# Nanobody design review: a bacterial UPF0033 domain-containing protein

This site on a bacterial UPF0033 domain-containing protein mixes nonpolar side chains with lysines, an arginine and an aspartate, across helices and a loop. A binder has to cover the greasy surface while leaving those charges paired or solvated.

Target sequence: MQTLDLTGLKCPLPILRAKKALATLDSGATLTILATDPGAPADFAAFCHHTGHELLQSSEANGVFTLVLKRK

Starting nanobody: QVQLQESGGGLVQPGGSLRLSCAASGFTFDEAEMSWVRQAPGEGREWVSDILAGGDLTFYADSVKGRFTIARDNVKNTLYLLMDSLKSDDTAVYYCARRSEEDYSDSGLDFDHWGQGTQVTVSS

Backbone model:
């Protein structure tokens, strides 16, 4: 399990950093993203749909989004 | 040798439209993450928009969202920025840029090649 803290970063950085991190993972591995950009849930949903990665979880608490991705 | 050549800038009235073009050569364009970045007089560079390789997944700065559209033509190796509803705040030199493939800084301005820029002036 790997967690990437992208809080405070604005579009497009969360997507770009997540893309780089996913490229280092084996198929089926998970990556947990922490983000505060209001567009992050929609951006990651679109990113996963476009790339074939899976968005396993998208939740929010106290202004922090937690997004769990699964490497395709 | 990587080259990026912008064109299409000019003088327009508020509310007007422009289409910027960026001719790319010297690299595999369809595999690159491409961006538009602008710089107003006396200010730092401001990221405007990104388009990812492999499809038309696009992202925009809040200041331009809903007014600007980034597009790419991978057959012609050309990047576009369609600008509608232009405002005086959009006055700037607009640069076509290729994103670096190295780790990104918090600035979001990590590009390994830039064009020469094209001037957009919005004045009433």
């Amino acid at each position: 399990m790997q967690t990437l803290d992208l809080t405070g970063l604005k579009c497009p950085l969360p997507i770009l950093r997540a893309k780089k991190a996913l490229a280092t993972l084996d198929s089926g591995a998970t990556l947990t993203i922490l983000a505060t950009d209001p567009g992050a849930p929609a951006d990651f949903a679109a990113f996963c749909h476009h790339t074939g990665h899976e968005l396993l979880q998208s939740s929010e608490a106290n202004g922090v989004f937690t997004l769990v991705l699964k490497r395709k | 040798q990587v080259q990026l050549q912008e064109s299409g800038g000019g003088l327009v009235q508020p509310g007007g439209s422009l289409r910027l073009s960026c001719a790319a050569s010297g690299f595999t364009f369809d595999e690159a993450e491409m961006s538009w970045v602008r710089q107003a007089p006396g200010e730092g560079r401001e990221w405007v928009s990104d388009i990812l390789a492999g499809g038309d997944l696009t992202f925009y700065a809040d200041s331009v969202k809903g007014r600007f559209t980034i597009a790419r033509d991978n057959v012609k190796n050309t990047l576009y920025l369609l600008m509608d509803s232009l405002k005086s705040d959009d006055t700037a030199v607009y640069y076509c840029a290729r994103r670096s493939e190295e780790d990104y800084s918090d600035s979001g301005l990590d590009f390994d090649h830039w064009g020469q820029g094209t001037q957009v002036t919005v004045s009433s």

None of these binders has been made or assayed; all structures and outcomes are computed. Numbering is sequential along each chain, without an antibody scheme. Each candidate is a single replacement in the running best, initially the starting nanobody.

## D106F

Binder D106, in CDR3, rests against target L9 and forms a salt bridge with target R17. D106F is expected to leave binding as is and is not kept. Phenylalanine finds no stable contact, while binder D50 meets target P12. The salt bridge appears dispensable.

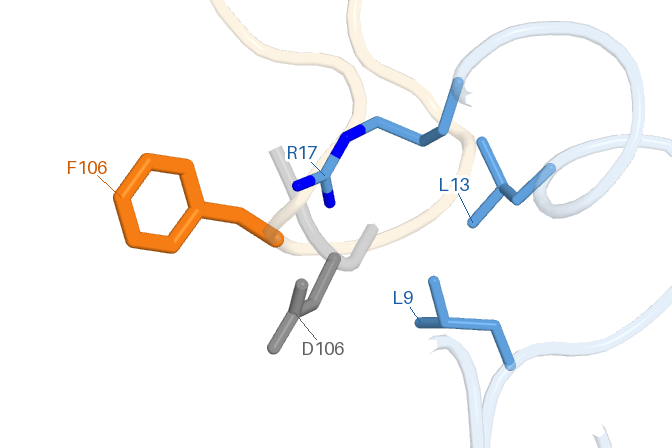
D106F near target L9, L13 and R17, with the old side chain gray, the new one orange and target residues blue. The close-ups each come from a single predicted structure, whose polar contacts are dashed; the text goes by what most predictions agree on, which may be fewer bonds.

## A53Q

Binder A53, in CDR2, grazes target H50. In prediction, the A53Q variant looks neither better nor worse than the running best, so alanine stays. Glutamine hydrogen-bonds to target K19, perhaps only repaying the cost of displacing water.

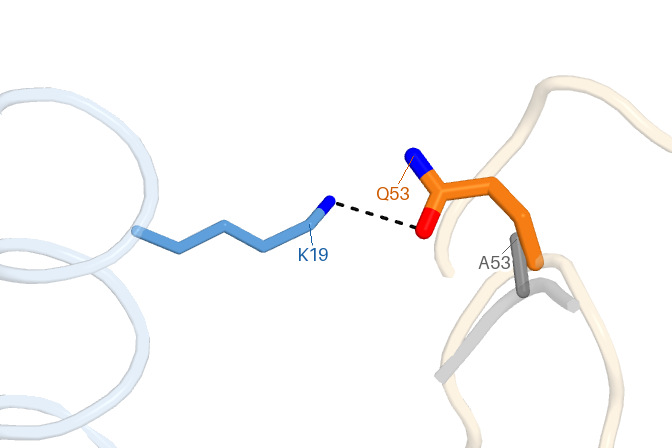
A53Q beside target K19.

## L57H

Binder L57, in CDR2, lies against target A46, F47 and H50. The L57H variant loses predicted affinity and is dropped. Histidine retains target A46 and F47 but loses H50, while binder Y104 settles against target R17. A rigid, polar ring probably suits this largely nonpolar patch less well.

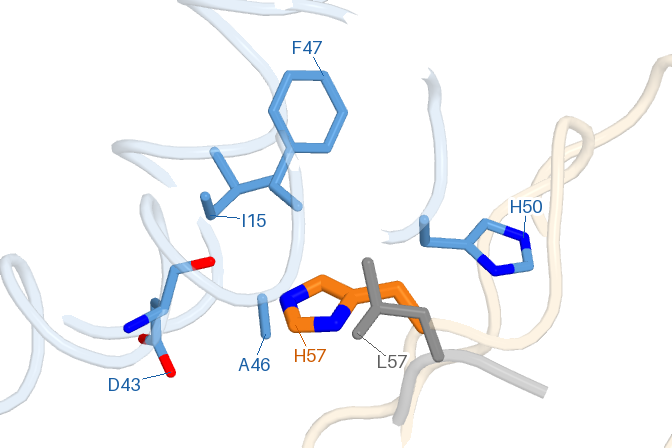
L57H with target A46, F47 and H50.

## D106E

Binder D106 touches target L9 and pairs with target R17. The binder with D106E is predicted to match the running best, so aspartate stays. Glutamate keeps the charge but loses the salt bridge and only skims target L9 and L13, again suggesting that the pairing contributes little.

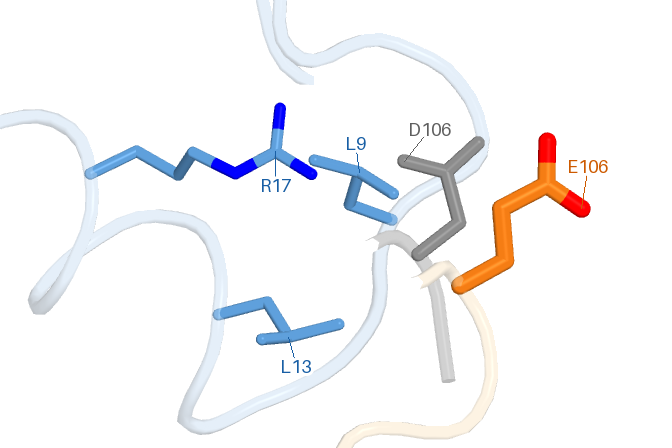
D106E with target L9, L13 and R17.

## R99S

Binder R99, in CDR3, leans on target L16. R99S is expected to weaken binding greatly and is rejected. The variant cannot be placed reliably on the target, so its contacts offer no explanation. Arginine's long chain may cover that leucine or support CDR3 in a way serine cannot.

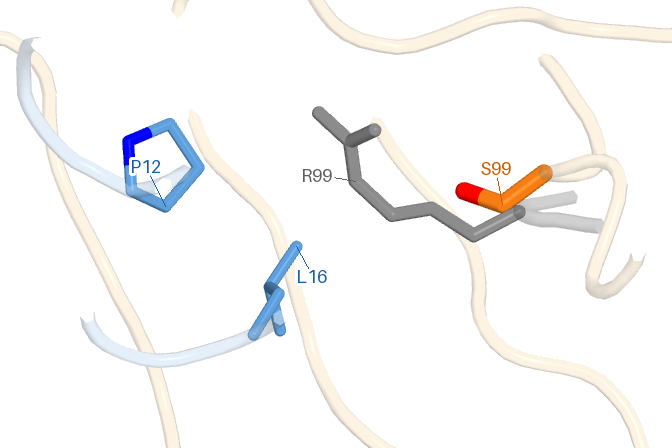
R99S near target P12 and L16.

## G108M

Binder G108, in CDR3, has only glancing contact with target L13. The modelled G108M variant looks about as good a binder as the running best and is set aside. Methionine covers target P12 and L13, but binder Y104 loses its backbone hydrogen bond to target R17, possibly cancelling the benefit.

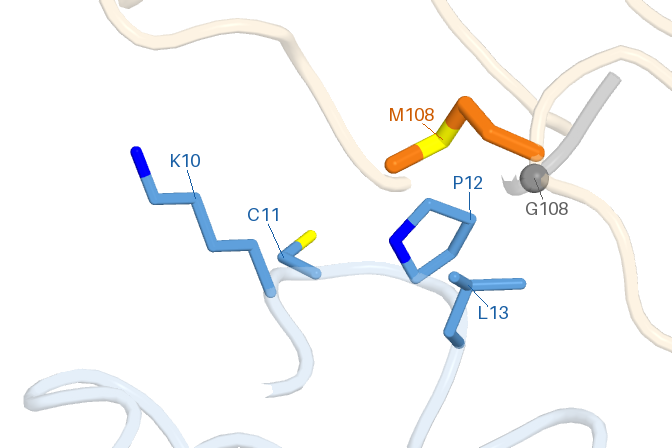
G108M alongside target K10, C11, P12 and L13.

## D56Y

Binder D56, in CDR2, just brushes target H50. The D56Y variant gains predicted affinity and becomes the running best. Tyrosine lies against target F47 and H50, probably burying ring surfaces that a short carboxylate cannot cover.

Other contacts shift too. Binder L57 trades target H50 for I15, and binder F59 leaves target D43. Binder D50 and Y104 settle against target P12 and R17, respectively.

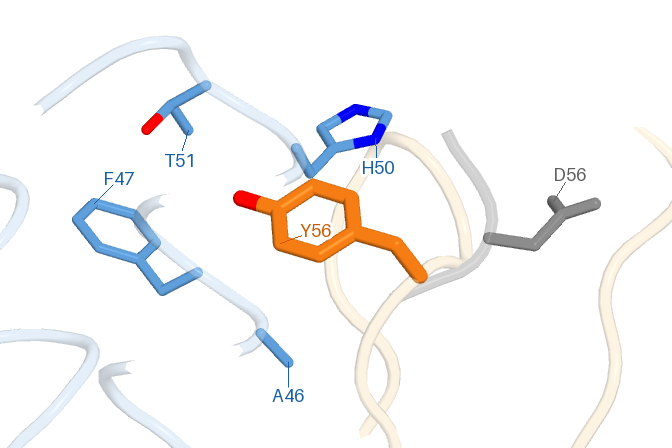
D56Y with target A46, F47, H50 and T51.

## L57M

Binder L57 now contacts target I15, D43, A46 and F47. The binder with L57M is predicted to outbind the running best, so D56Y+L57M goes forward. Methionine keeps all these partners except I15. Binder Y56 gains a backbone hydrogen bond to target H50, while binder Y104 stops packing against target R17. The flexible, unbranched chain may let the neighboring tyrosine seat better.

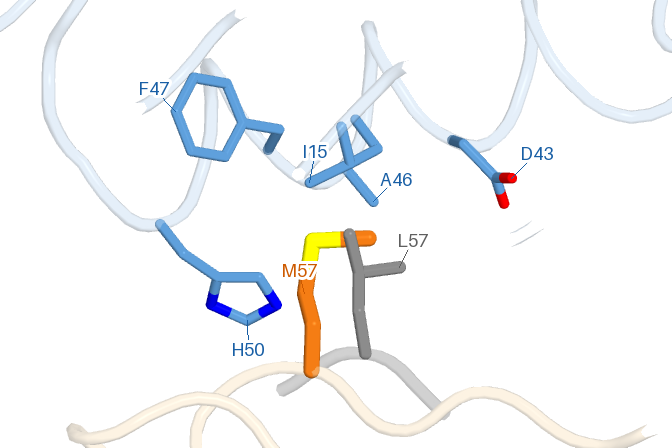
L57M among target I15, D43, A46, F47 and H50.

## G108R

Binder G108 still scarcely reaches target L13. G108R is expected to improve binding, making D56Y+L57M+G108R the running best. Arginine lies along target K10 and L13 and hydrogen-bonds to the backbone of target C11. Binder E33 gains contact with target L16, although binder E102 and Y104 lose backbone hydrogen bonds to target K20 and R17, respectively.

Since methionine added packing here without predicted benefit, arginine's bond to the target backbone may be the difference, though the two were tried in different backgrounds.

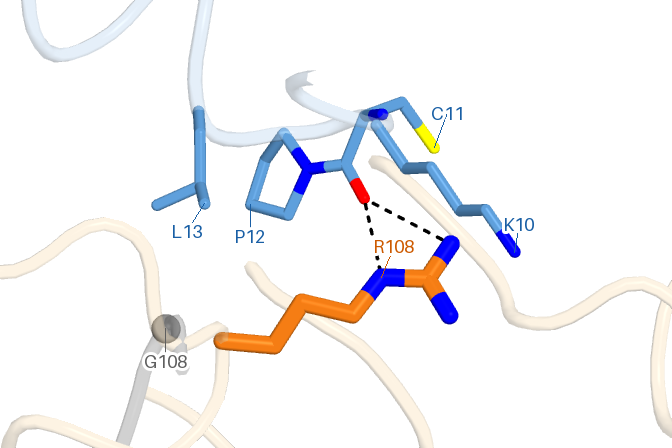
G108R alongside target K10, C11, P12 and L13.

## E102Y

Binder E102, in CDR3, grazes target K20. In prediction, the E102Y variant looks no stronger or weaker than the running best and is not kept. Tyrosine's contact with that lysine is equally faint, suggesting that neither charge nor ring is placed to matter.

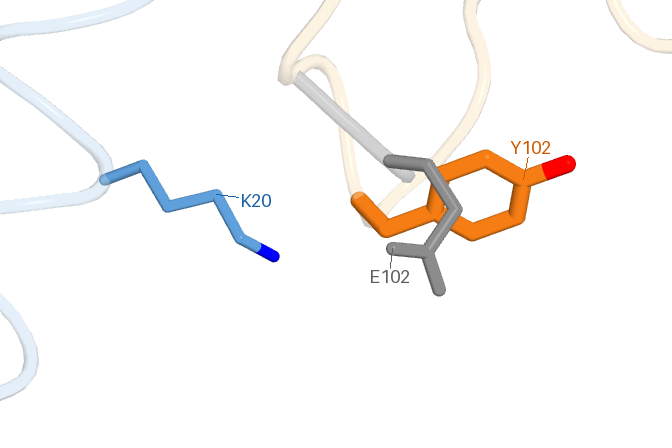
E102Y near target K20.

## L52Y

Binder L52, in CDR2, lightly touches target I15 and L16. The L52Y variant suffers a large loss of predicted affinity and is rejected. Tyrosine presses against target I15, L16 and F47, and binder E102 regains its backbone bond to target K20. However, binder E33 leaves target L16, and binder Y56 loses target F47 and its backbone bond to H50. The larger ring probably crowds out more valuable contacts.

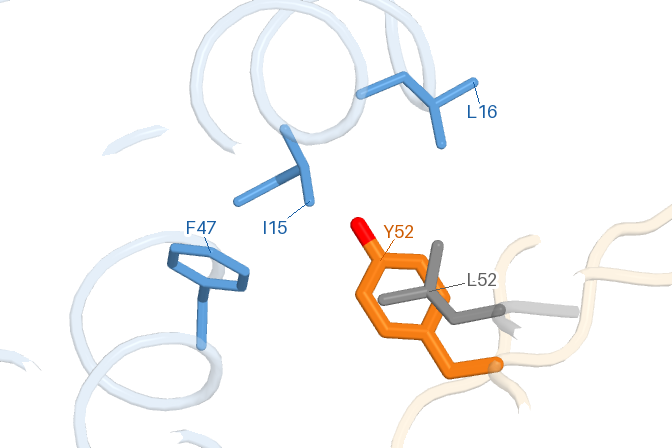
L52Y with target I15, L16 and F47.

## S107D

Binder S107, in CDR3, skims target L13. The binder with S107D matches the running best in computed affinity, so serine stays. Aspartate makes the same marginal contact, its charge presumably remaining in water.

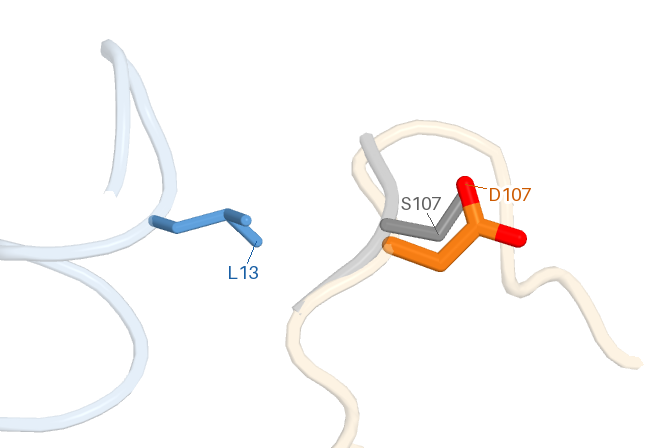
S107D beside target L13.

## M57V

Binder M57 rests on target D43, A46 and F47. M57V is expected to weaken binding sharply and is dropped. Valine contacts only target H50. Binder Y56 loses target F47 and its backbone bond to H50, and binder E33 loses target L16.

New contacts from binder L52, F59 and S105 to target F47, D43 and R17, respectively, do not compensate. Valine seems too short and branched to fill methionine's space.

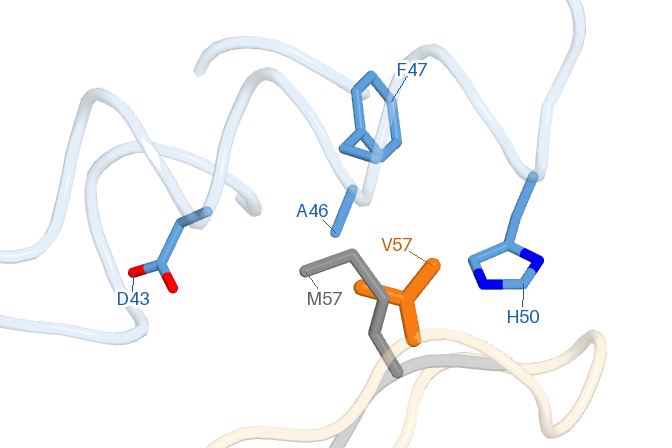
M57V among target D43, A46, F47 and H50.

## D103P

Binder D103, in CDR3, brushes target K20. The modelled D103P variant looks like neither a better nor a worse binder than the running best and is set aside. Proline has no lasting target contact, while binder S105 gains a backbone hydrogen bond to target R17. The loop apparently tolerates stiffening here.

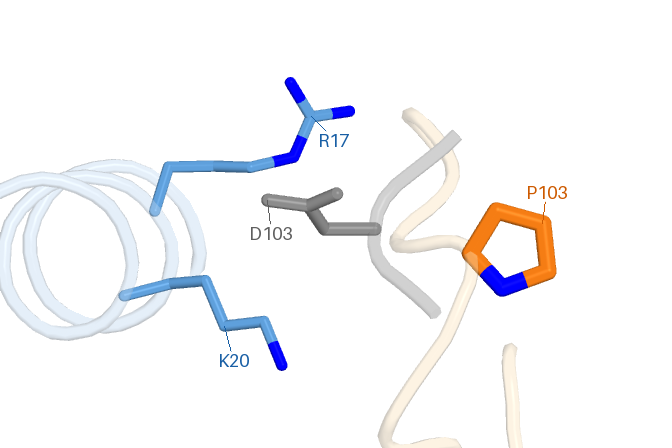
D103P near target R17 and K20.

## D103Q

Binder D103 again starts in faint contact with target K20. The D103Q variant keeps its predicted affinity and is not adopted. Neutral glutamine touches that lysine just as lightly, so the negative charge probably adds little.

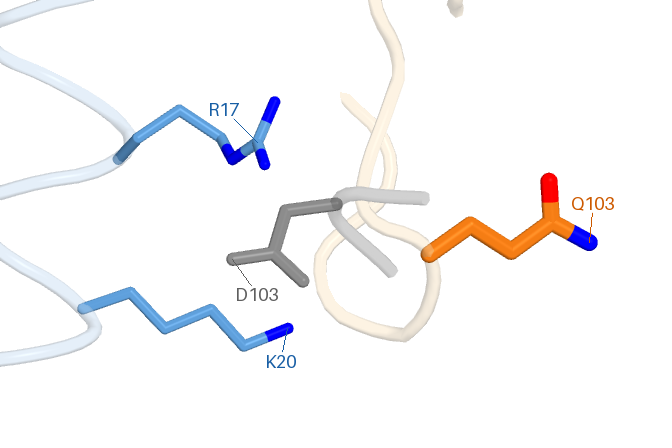
D103Q near target R17 and K20.

## Y56V

Binder Y56 covers target F47, H50 and T51 and makes a backbone hydrogen bond to H50. The binder with Y56V is predicted to underperform the running best, so tyrosine stays. Valine merely grazes target H50, though binder S105 gains a backbone bond to target R17. Nonpolar character alone seems insufficient without the ring's reach.

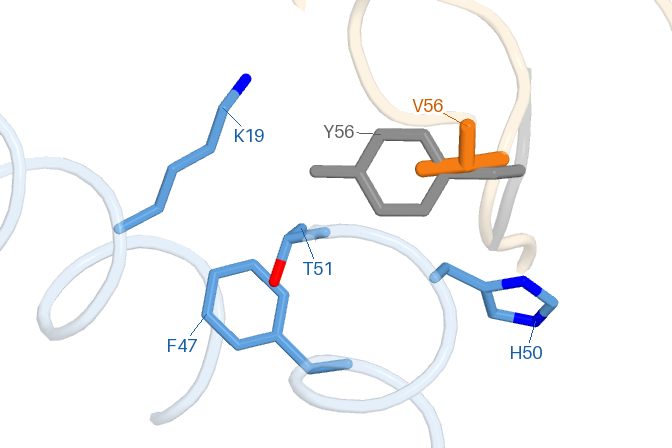
Y56V with target F47, H50 and T51.

## D103W

Binder D103 hardly reaches target K20. D103W is expected to leave binding unchanged and is not kept. Even tryptophan only brushes that lysine, consistent with a position at the rim of the interface.

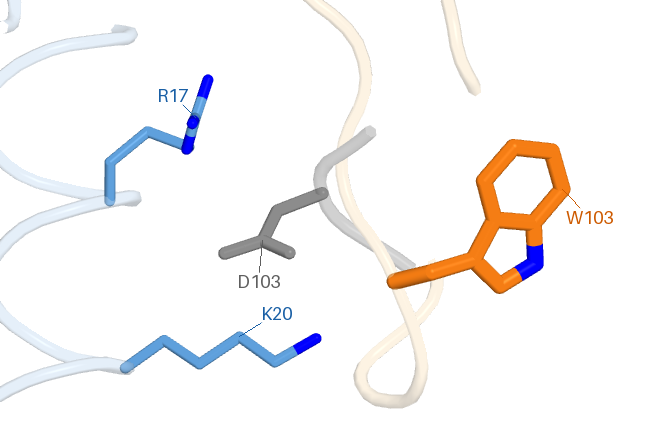
D103W near target R17 and K20.

## What this target wants from a binder

The overall best design is D56Y+L57M+G108R, predicted to bind far better than the starting nanobody through a confidently modelled interface.

Final sequence: QVQLQESGGGLVQPGGSLRLSCAASGFTFDEAEMSWVRQAPGEGREWVSDILAGGYMTFYADSVKGRFTIARDNVKNTLYLLMDSLKSDDTAVYYCARRSEEDYSDSRLDFDHWGQGTQVTVSS

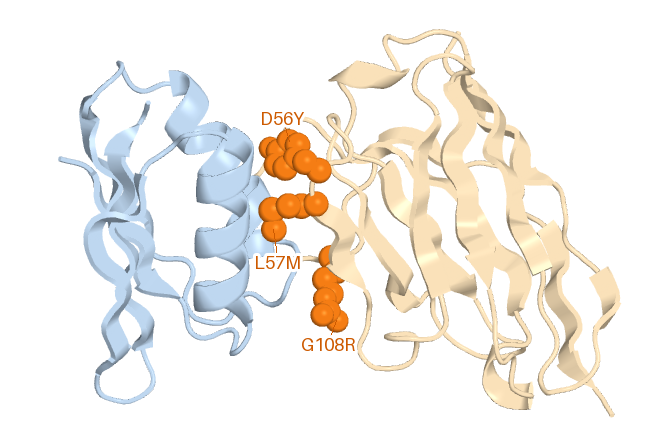
The final complex, with the target pale blue, the binder pale orange and the side chains of D56Y+L57M+G108R as orange spheres.

The predictions favor a broad aromatic side chain at binder position 56, over target F47, H50 and T51, and a long, flexible, nonpolar one at 57, against target D43, A46 and F47. At binder position 108 they favor arginine, which both lies along the target loop and hydrogen-bonds to its backbone. They also favor keeping binder R99 against target L16.

Binder W47, D50 and F59 together cover target C11, P12 and I15. Binder E33 forms a salt bridge with target K19, and binder E101 makes a backbone hydrogen bond to target K20. These positions were never varied, so their preferences are unknown.

The predictions disfavor tyrosine's bulk at binder position 52, short side chains at 56, histidine or valine at 57, and serine at 99. They are indifferent to the replacements tried at 53, 102, 103, 106 and 107. An added contact is no guarantee of better predicted binding, especially when it comes at the expense of binder Y56.